Q: The target is a single-stranded DNA-binding protein from a marine sediment metagenome, possibly just one domain of it.

Target sequence: MPIYLNNVTIGGYLVKDPDGSPTKNGLPRAKFIVAVNNPAKKKPDYIRCVAWGERAGQIARYAEKGQGIIVVGELTTTTWPDKHGMNHTTTEIVVEKFNLVGDRPTRVKPGEASVLRPTPPITAE

Starting minibinder: DEDIEDLRLFSRYYRHFSPSETIGHLRKFMRIAIEKRSPELFALTTKASREIIPDMIRREAEANQ

Folding the sequences together gives this model.
């Protein structure tokens, strides 16, 4: 009986605007990288994501650099040759669901107070 | 071949597309195979259609419940 479970959830912010370029034959696709801050590490984890179809269109249209995002999907591996013929493997999240979060994108590094904007009302904690 | 690679990507991720998009892309790959006179692309597109279309019909039936 085969066992299959492949589900991942991450939250972070976009390191740059999504690449909404379709494939050569017009398959809707959006590629982006989510910076996931782990307070135990000096650098974020940079997680590659790819979306297809309607989700690709929504991400390409509405998300931008600095946007907060939550991604739910599954991990996949892709092998590709470099210019010297050596194979490389990369891991990506294939987006199943996403949510754009936050009031507006931040343009400054985390931990800086240079972004002066109204804080949303705090409801209950 | 970029067309064959696109067909492979489509065949892997077709569940992310609507049924109408799925049929449209299969028709497009078949048209390309004929225009390029590519037996490999033609065979791969035929194989993909035989797998994808029945699965799409099953998924559509489930979604209508």
């Amino acid at each position: 009986m085969p066992i299959y479970l492949n589900n991942v959830t991450i939250g972070g912010y976009l390191v740059k605007d999504p690449d909404g370029s379709p494939t050569k034959n017009g398959l809707p696709r959006a590629k982006f990288i989510v910076a996931v801050n782990n307070p135990a590490k000096k650098k974020p984890d940079y997680i590659r994501c790819v979306a297809w179809g309607e989700r690709a269109g929504q991400i390409a249209r509405y998300a931008e650099k600095g946007q907060g995002i939550i991604v739910v999907g599954e991990l996949t591996t892709t092998t590709w040759p470099d210019k010297h013929g050596m194979n490389h493997t990369t891991t990506e999240i294939v987006v199943e669901k996403f949510n754009l979060v936050g009031d507006r994108p931040t343009r400054v590094k985390p931990g800086e107070a240079s972004v002066l904007r109204p804080t949303p009302p705090i409801t209950a904690e | 071949d970029e067309d064959i690679e696109d067909l492979r990507l489509f065949s892997r991720y077709y569940r992310h597309f609507s049924p109408s998009e799925t049929i449209g892309h299969l028709r497009k790959f078949m048209r390309i195979a004929i225009e390029k006179r590519s037996p490999e692309l033609f065979a791969l597109t035929t194989k993909a259609s035989r797998e994808i279309i029945p699965d799409m019909i099953r998924r559509e039936a489930e979604a209508n419940q």

How does the design sit?

A: Every structure here is a model, so read each effect on binding as a prediction, not a measurement. The binder grips a target loop running from Thr23 to Pro28. Glu2, Asp3 and Asp6 on binder helix 1 make polar contacts there, joined by Phe10 and by His25, Lys28 and Phe29 from helix 2. Binder Leu9, Tyr13, His16 and Phe17 gather around Trp52 on a target strand. Each step makes substitutions in the parent, the best design so far.

Q: The first step is F17M. This binder loop residue touches target Leu27, Pro28, Trp52 and Gly53. What happens?

A: The substitution is predicted to be harmless but brings no gain, so the parent stays. Methionine keeps only Leu27, suggesting the ring's other contacts are dispensable here.

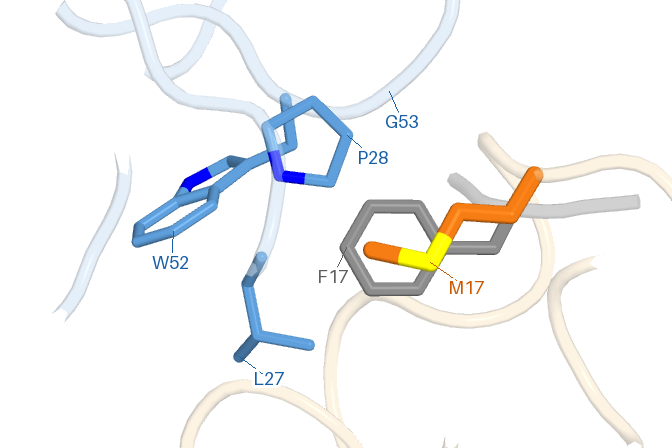
F17M beside target Leu27, Pro28, Trp52 and Gly53, with the old side chain gray, the new one orange and target residues blue. Only one of the repeated predictions is pictured each time, with dashes for its possible hydrogen bonds; some don't hold up in repeat predictions, and the text doesn't count them.

Q: What about D6N with F29Y? Asp6 hydrogen-bonds to target Thr23, Lys24 and Asn25, while Phe29 rests against Asn25.

A: The pair underperforms in silico, and the binder cannot be placed reliably. Losing aspartate's charge or adding a hydroxyl could each disturb the grip on the loop.

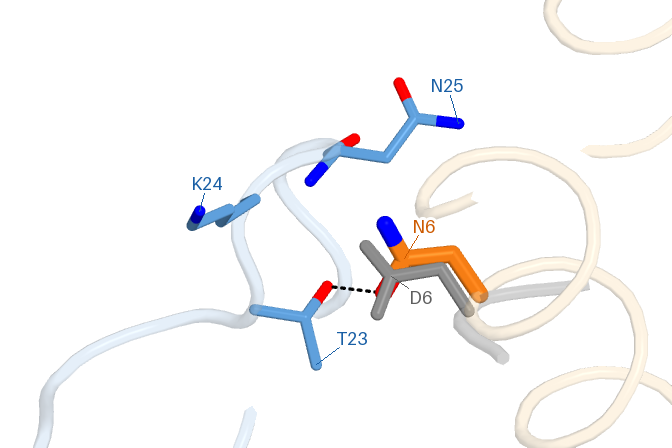
D6N near target Thr23, Lys24 and Asn25.

Q: Take E2V, D3I, H16F and F17L. Both acids form salt bridges with target Lys24, and His16 and Phe17 touch target Trp52.

A: This is expected to be a weaker binder, with an uncertain position. Valine and isoleucine cannot pair with lysine's charge, one plausible cause among four substitutions.

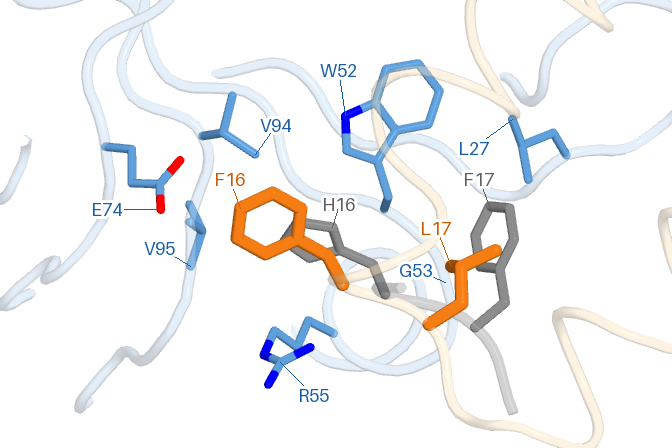
H16F and F17L near target Leu27, Trp52 and Arg55.

Q: And K28Y? Lys28 lies against target Asn25 and hydrogen-bonds to its backbone.

A: It is predicted to be harmful. No dependable arrangement emerges, but a stiff ring may be unable to reach that backbone as flexible lysine does.

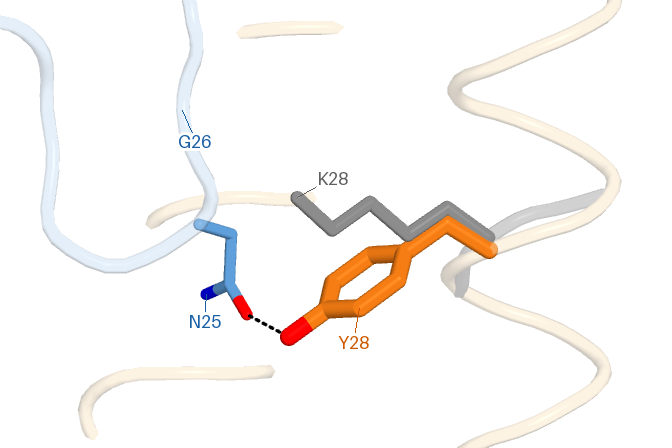
K28Y near target Asn25 and Gly26.

Q: In helix 1, Phe10 contacts target Leu27. How does F10L fare?

A: It outperforms the parent in silico by a wide margin and replaces it. Leucine still meets Leu27, and binder His25 now reaches target Gly26. The smaller side chain may let the target loop settle more snugly against both helices.

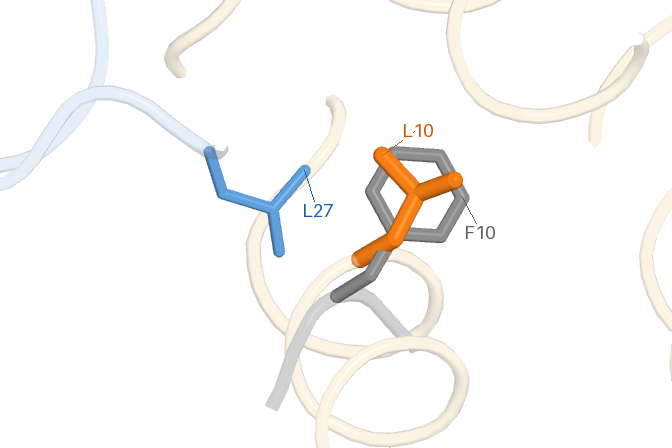
F10L beside target Leu27.

Q: Glu21, in helix 2, only grazes target Pro28. What does E21M do?

A: The score is about level, so the parent stands. Methionine lies against Pro28 and binder His25 bonds to the backbone of target Asn25. However, His25 leaves Gly26 and binder Arg12 loses its hydrogen bond to target Thr76, so gains and losses may cancel.

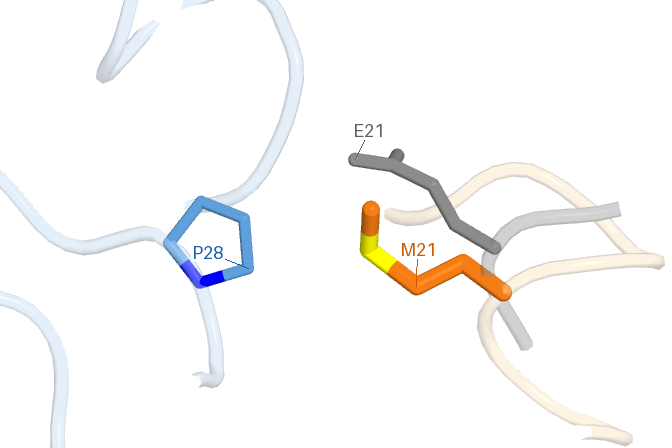
E21M beside target Pro28.

Q: Next come F17M, H25F, P39L and T46I. Phe17 has its original contacts, His25 touches target Gly26 and Leu27, and the helix 3 pair have no lasting target contact.

A: The combination is superior by the score and becomes the parent. Met17 touches Leu27 and Pro28, while Phe25 spans Gly26, Leu27 and Pro28. A nonpolar ring plausibly suits that nonpolar stretch, though its share of the gain is not isolated.

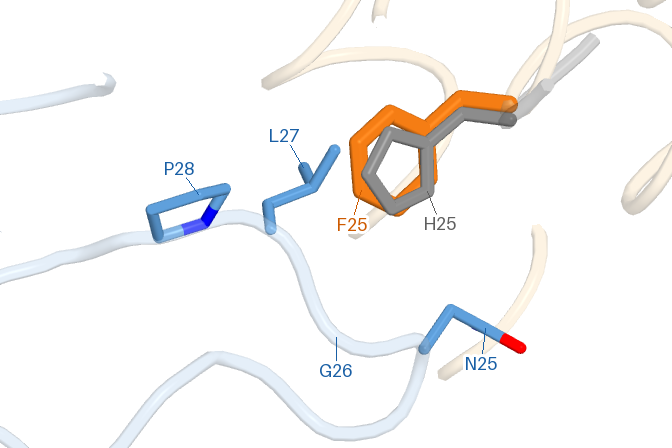
H25F beside target Asn25, Gly26, Leu27 and Pro28.

Q: What of F29L, where the ring rests on target Asn25?

A: A much weaker binder is expected. Leucine hardly reaches Asn25, binder Asp3 and Asp6 lose bonds to target Lys24, and binder His16 leaves target Trp52. New hydrogen bonds to target Arg55, Glu74 and Thr77 do not compensate. The ring probably helps seat the loop.

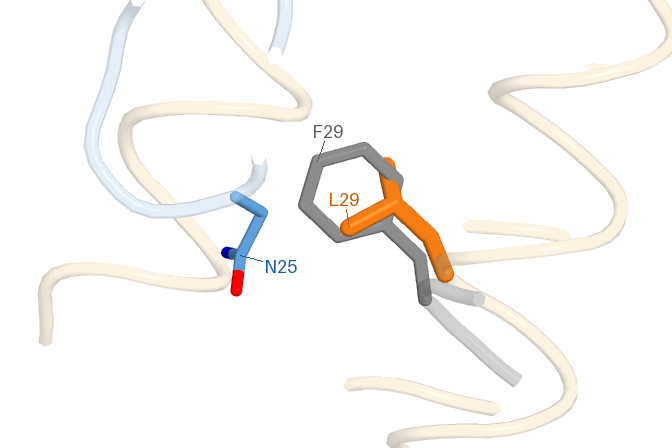
F29L beside target Asn25.

Q: Suppose we pair F25Y with I32L. Phe25 covers target Gly26 to Pro28, and Ile32 brushes target Asn25.

A: That is inferior by the score. Tyrosine keeps the packing and adds a hydrogen bond to the Gly26 backbone, while Leu32 remains marginal. The contacts do not explain the decline.

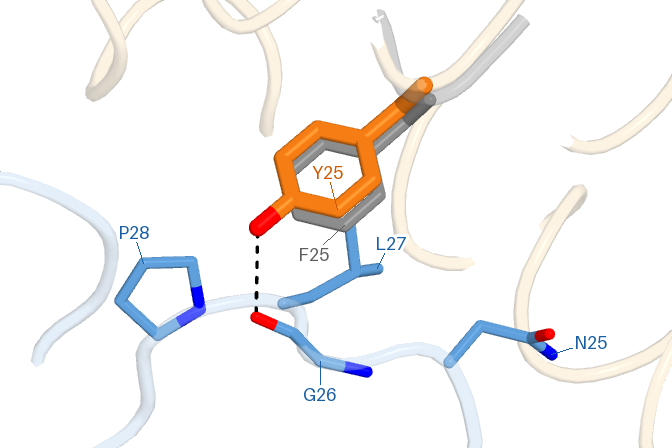
F25Y beside target Asn25, Gly26, Leu27 and Pro28.

Q: How about D3N and Y13M? Asp3 bonds to target Lys24 and Asn25, and Tyr13 lies against target Trp52 and Val94.

A: Together they are predicted to be very harmful, leaving no trustworthy placement. A charge and an aromatic ring disappear at once, and either could matter.

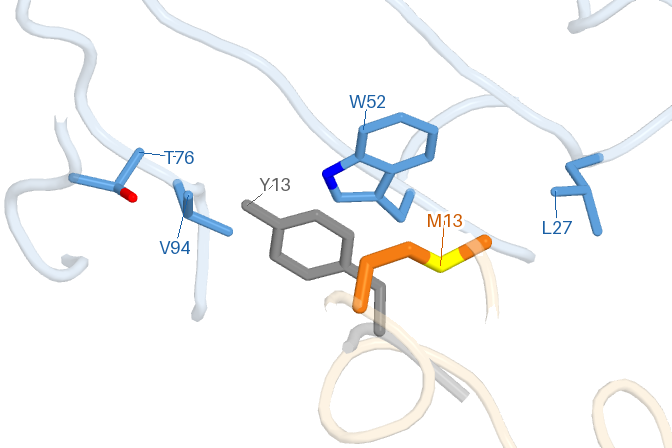
Y13M near target Leu27, Trp52, Thr76 and Val94.

Q: Consider L9E, H16Q, M17F and L39P. Leu9 and His16 touch target Trp52, Met17 touches target Leu27 and Pro28, and Leu39 is off the interface.

A: The set underperforms in silico. Glu9 and Gln16 still meet Trp52, and Phe17 regains its original contacts. Polar side chains may be poorer partners for tryptophan's ring, though the two reversions could also contribute.

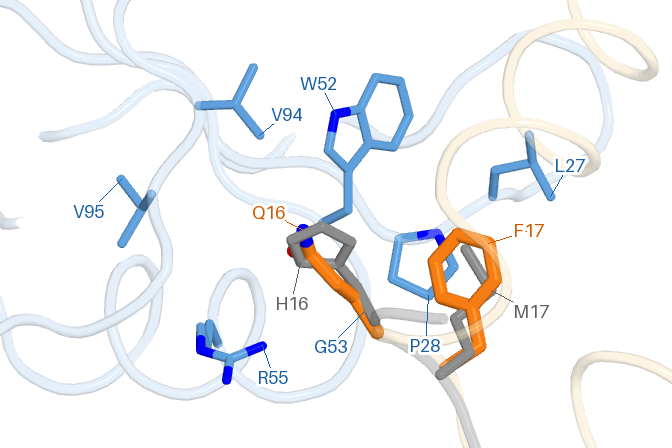
H16Q and M17F near target Leu27, Pro28, Trp52 and Gly53.

Q: What follows from E2W and F25L? Glu2 pairs with target Lys24, and Phe25 spans target Gly26 to Pro28.

A: The variant is far inferior by the score. Trp2 touches Lys24, but both salt bridges vanish, including Asp3's. Leu25 reaches only Leu27, which binder Leu10 no longer touches. The hold on the loop seems to loosen at both ends.

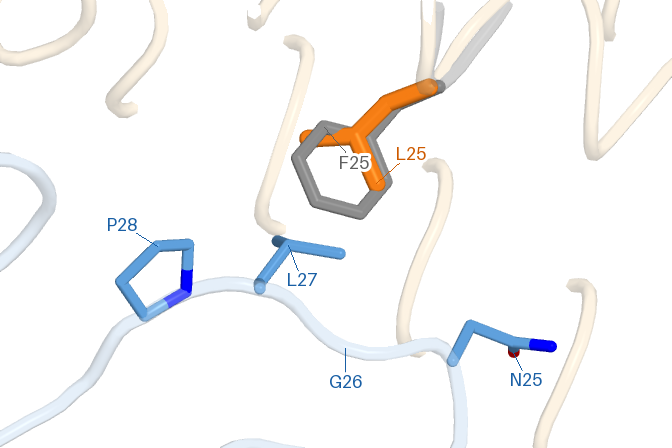
F25L beside target Asn25, Gly26, Leu27 and Pro28.

Q: Leu9 and His16 both lean on target Trp52. How do L9I and H16N compare?

A: They are expected to give a weaker binder. Ile9 adds target Leu27, while Asn16 trades Trp52 for target Gly53, Glu54 and Arg55. Binder Arg12 swaps target Thr76 for Glu74, and binder Asp6 loses its bond to Lys24 but gains some packing. The new contacts apparently fail to repay those lost.

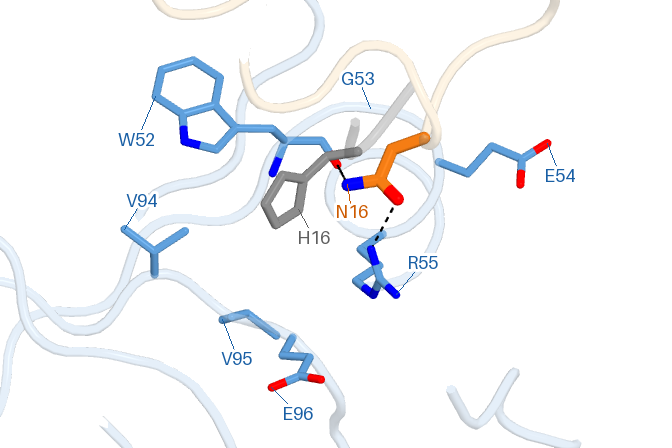
H16N near target Trp52, Gly53, Glu54 and Arg55.

Q: Try D6N, L10M, F25W and K28N. All four old residues contact the target loop, Asp6 and Lys28 through hydrogen bonds.

A: This underperforms badly in silico and has no reliable bound position. Polar bonding and nonpolar fit are altered together, so no single cause can be assigned.

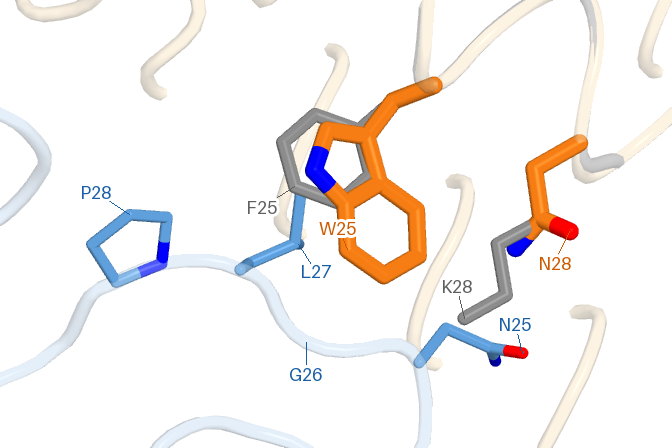
F25W and K28N laid onto the parent's pose, near target Asn25 through Pro28.

Q: And L9E, F25Y, R27E and P54E? Leu9 touches target Trp52 and Phe25 the target loop, while binder Arg27 and Pro54 make no persistent target contact.

A: The group is predicted to be strongly harmful. Glu9 keeps Trp52 and Tyr25 again bonds to the Gly26 backbone, but binder Arg12 loses target Thr76. Acid beside tryptophan may be unfavorable, yet the contacts explain little of so large a drop.

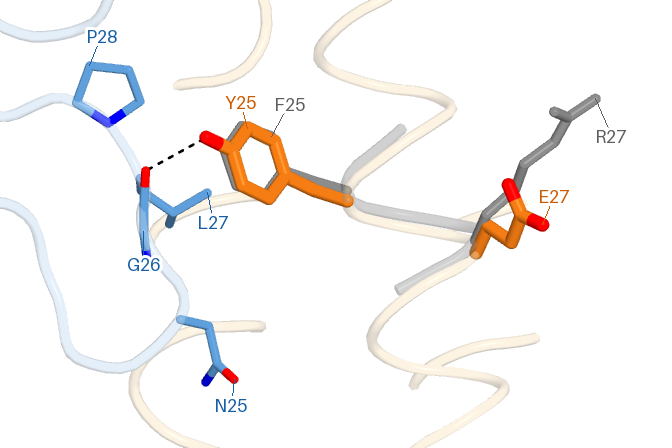
F25Y and R27E, with target Asn25 through Pro28.

Q: What if E21M comes with T22V? Glu21 skims target Pro28, and Thr22 has no steady partner on the target.

A: This is expected to be a stronger binder, and it becomes the parent. Met21 packs against Pro28, Val22 stays off the target, and binder His16 gains a hydrogen bond to target Arg55. E21M alone was neutral in an earlier parent, so Val22 or the intervening substitutions may matter.

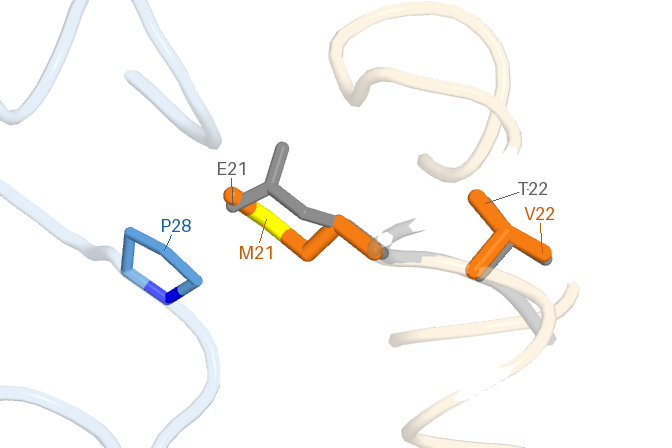
E21M and T22V near target Pro28.

Q: Now R12I, F25W, F29Y and I32M. Arg12 bonds to target Thr76, Phe25 and Phe29 lie on the target loop, and Ile32 just reaches Asn25.

A: The result is markedly inferior by the score, and its placement is uncertain. Isoleucine cannot make arginine's hydrogen bond, and the larger rings may crowd the loop.

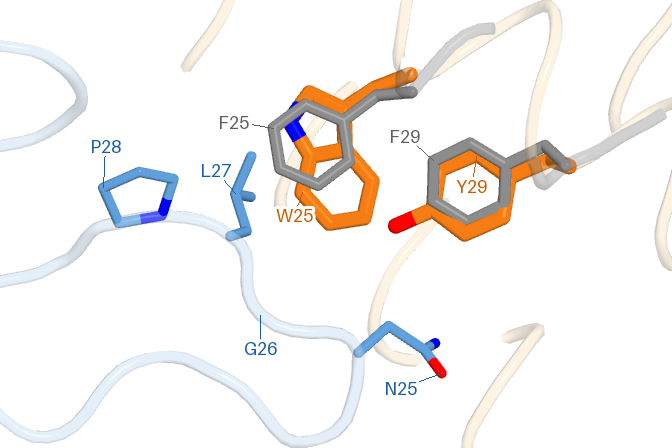
F25W and F29Y near target Asn25 through Pro28.

Q: What about E2D, Y13Q, M17L and K28D? On the target, Glu2 pairs with Lys24, Tyr13 touches Trp52 and Val94, Met17 meets Leu27, and Lys28 bonds to Asn25.

A: A far weaker binder is expected. Asp2 loses the salt bridge, Gln13 bonds to Trp52 but leaves Val94, Leu17 shifts to Trp52, and Asp28 loses contact. Binder Arg12 and His16 also lose hydrogen bonds. The shorter side chains probably lack the necessary reach.

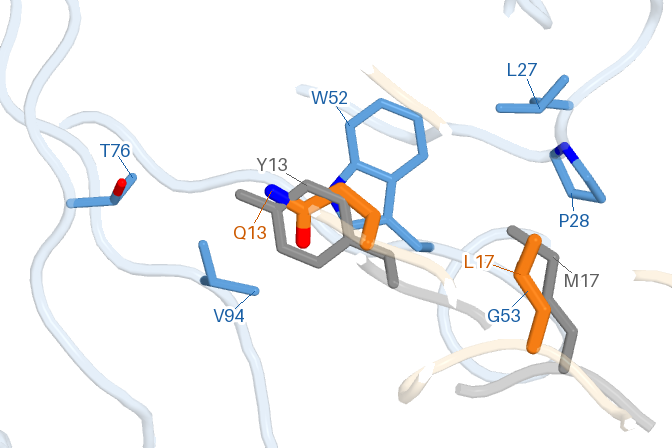
Y13Q and M17L near target Leu27, Trp52 and Val94.

Q: How does H16N do alone? His16 touches target Trp52, bonds to Arg55 and makes a backbone hydrogen bond with Glu54.

A: It is predicted to be harmful, and the parent stays. Asparagine keeps both hydrogen bonds but loses Trp52, suggesting that histidine's ring contributes useful packing.

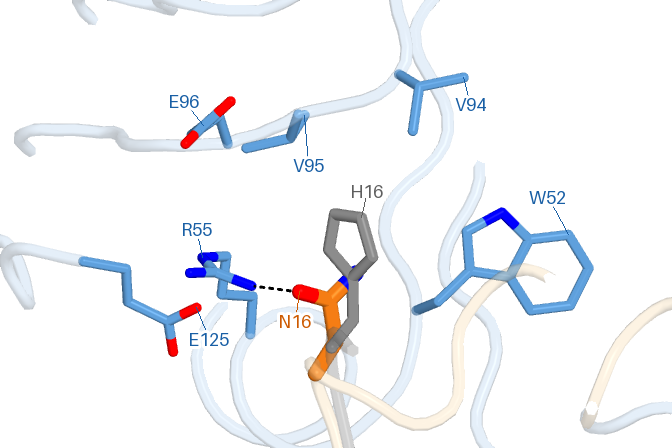
H16N near target Trp52, Arg55 and Val94.

Q: Which design is best overall?

A: The one carrying F10L, F17M, E21M, T22V, H25F, P39L and T46I. It far outperforms the start in silico, with a confidently modeled interface.

Final sequence: DEDIEDLRLLSRYYRHMSPSMVIGFLRKFMRIAIEKRSLELFALTIKASREIIPDMIRREAEANQ

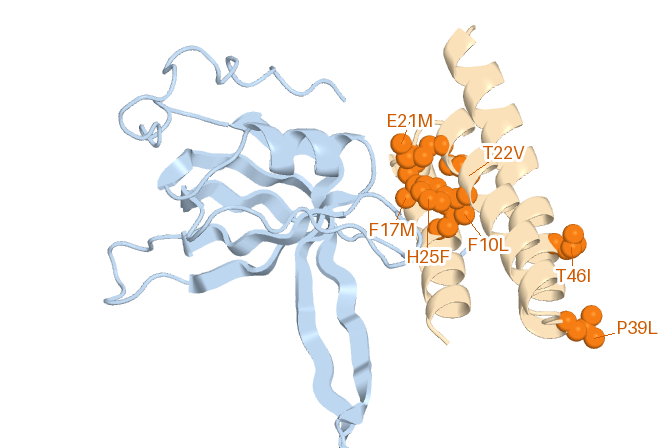
The final complex, with the target pale blue, the binder pale orange and side chains that differ from the start as orange spheres.

Q: What does this target want from a binder?

A: The predictions favor a close grip on its loop. Binder Glu2, Asp3 and Asp6 supply acids for target Thr23 to Asn25, while Lys28 and Phe29 hold Asn25. Target Gly26 to Pro28 suit nonpolar partners: leucine at binder position 10, the clearest single gain, plus phenylalanine at 25 and methionines at 17 and 21, which were adopted in combinations. Around target Trp52, the predictions favor keeping Leu9, Tyr13 and His16, with Arg12 reaching target Thr76.

Single substitutions argue against tyrosine at 28, leucine at 29 and asparagine at 16. Combined ones caution, less firmly, against removing the acids, putting an acid at 9 or replacing the rings at 13 and 25. An extra hydrogen bond does not guarantee stronger predicted binding.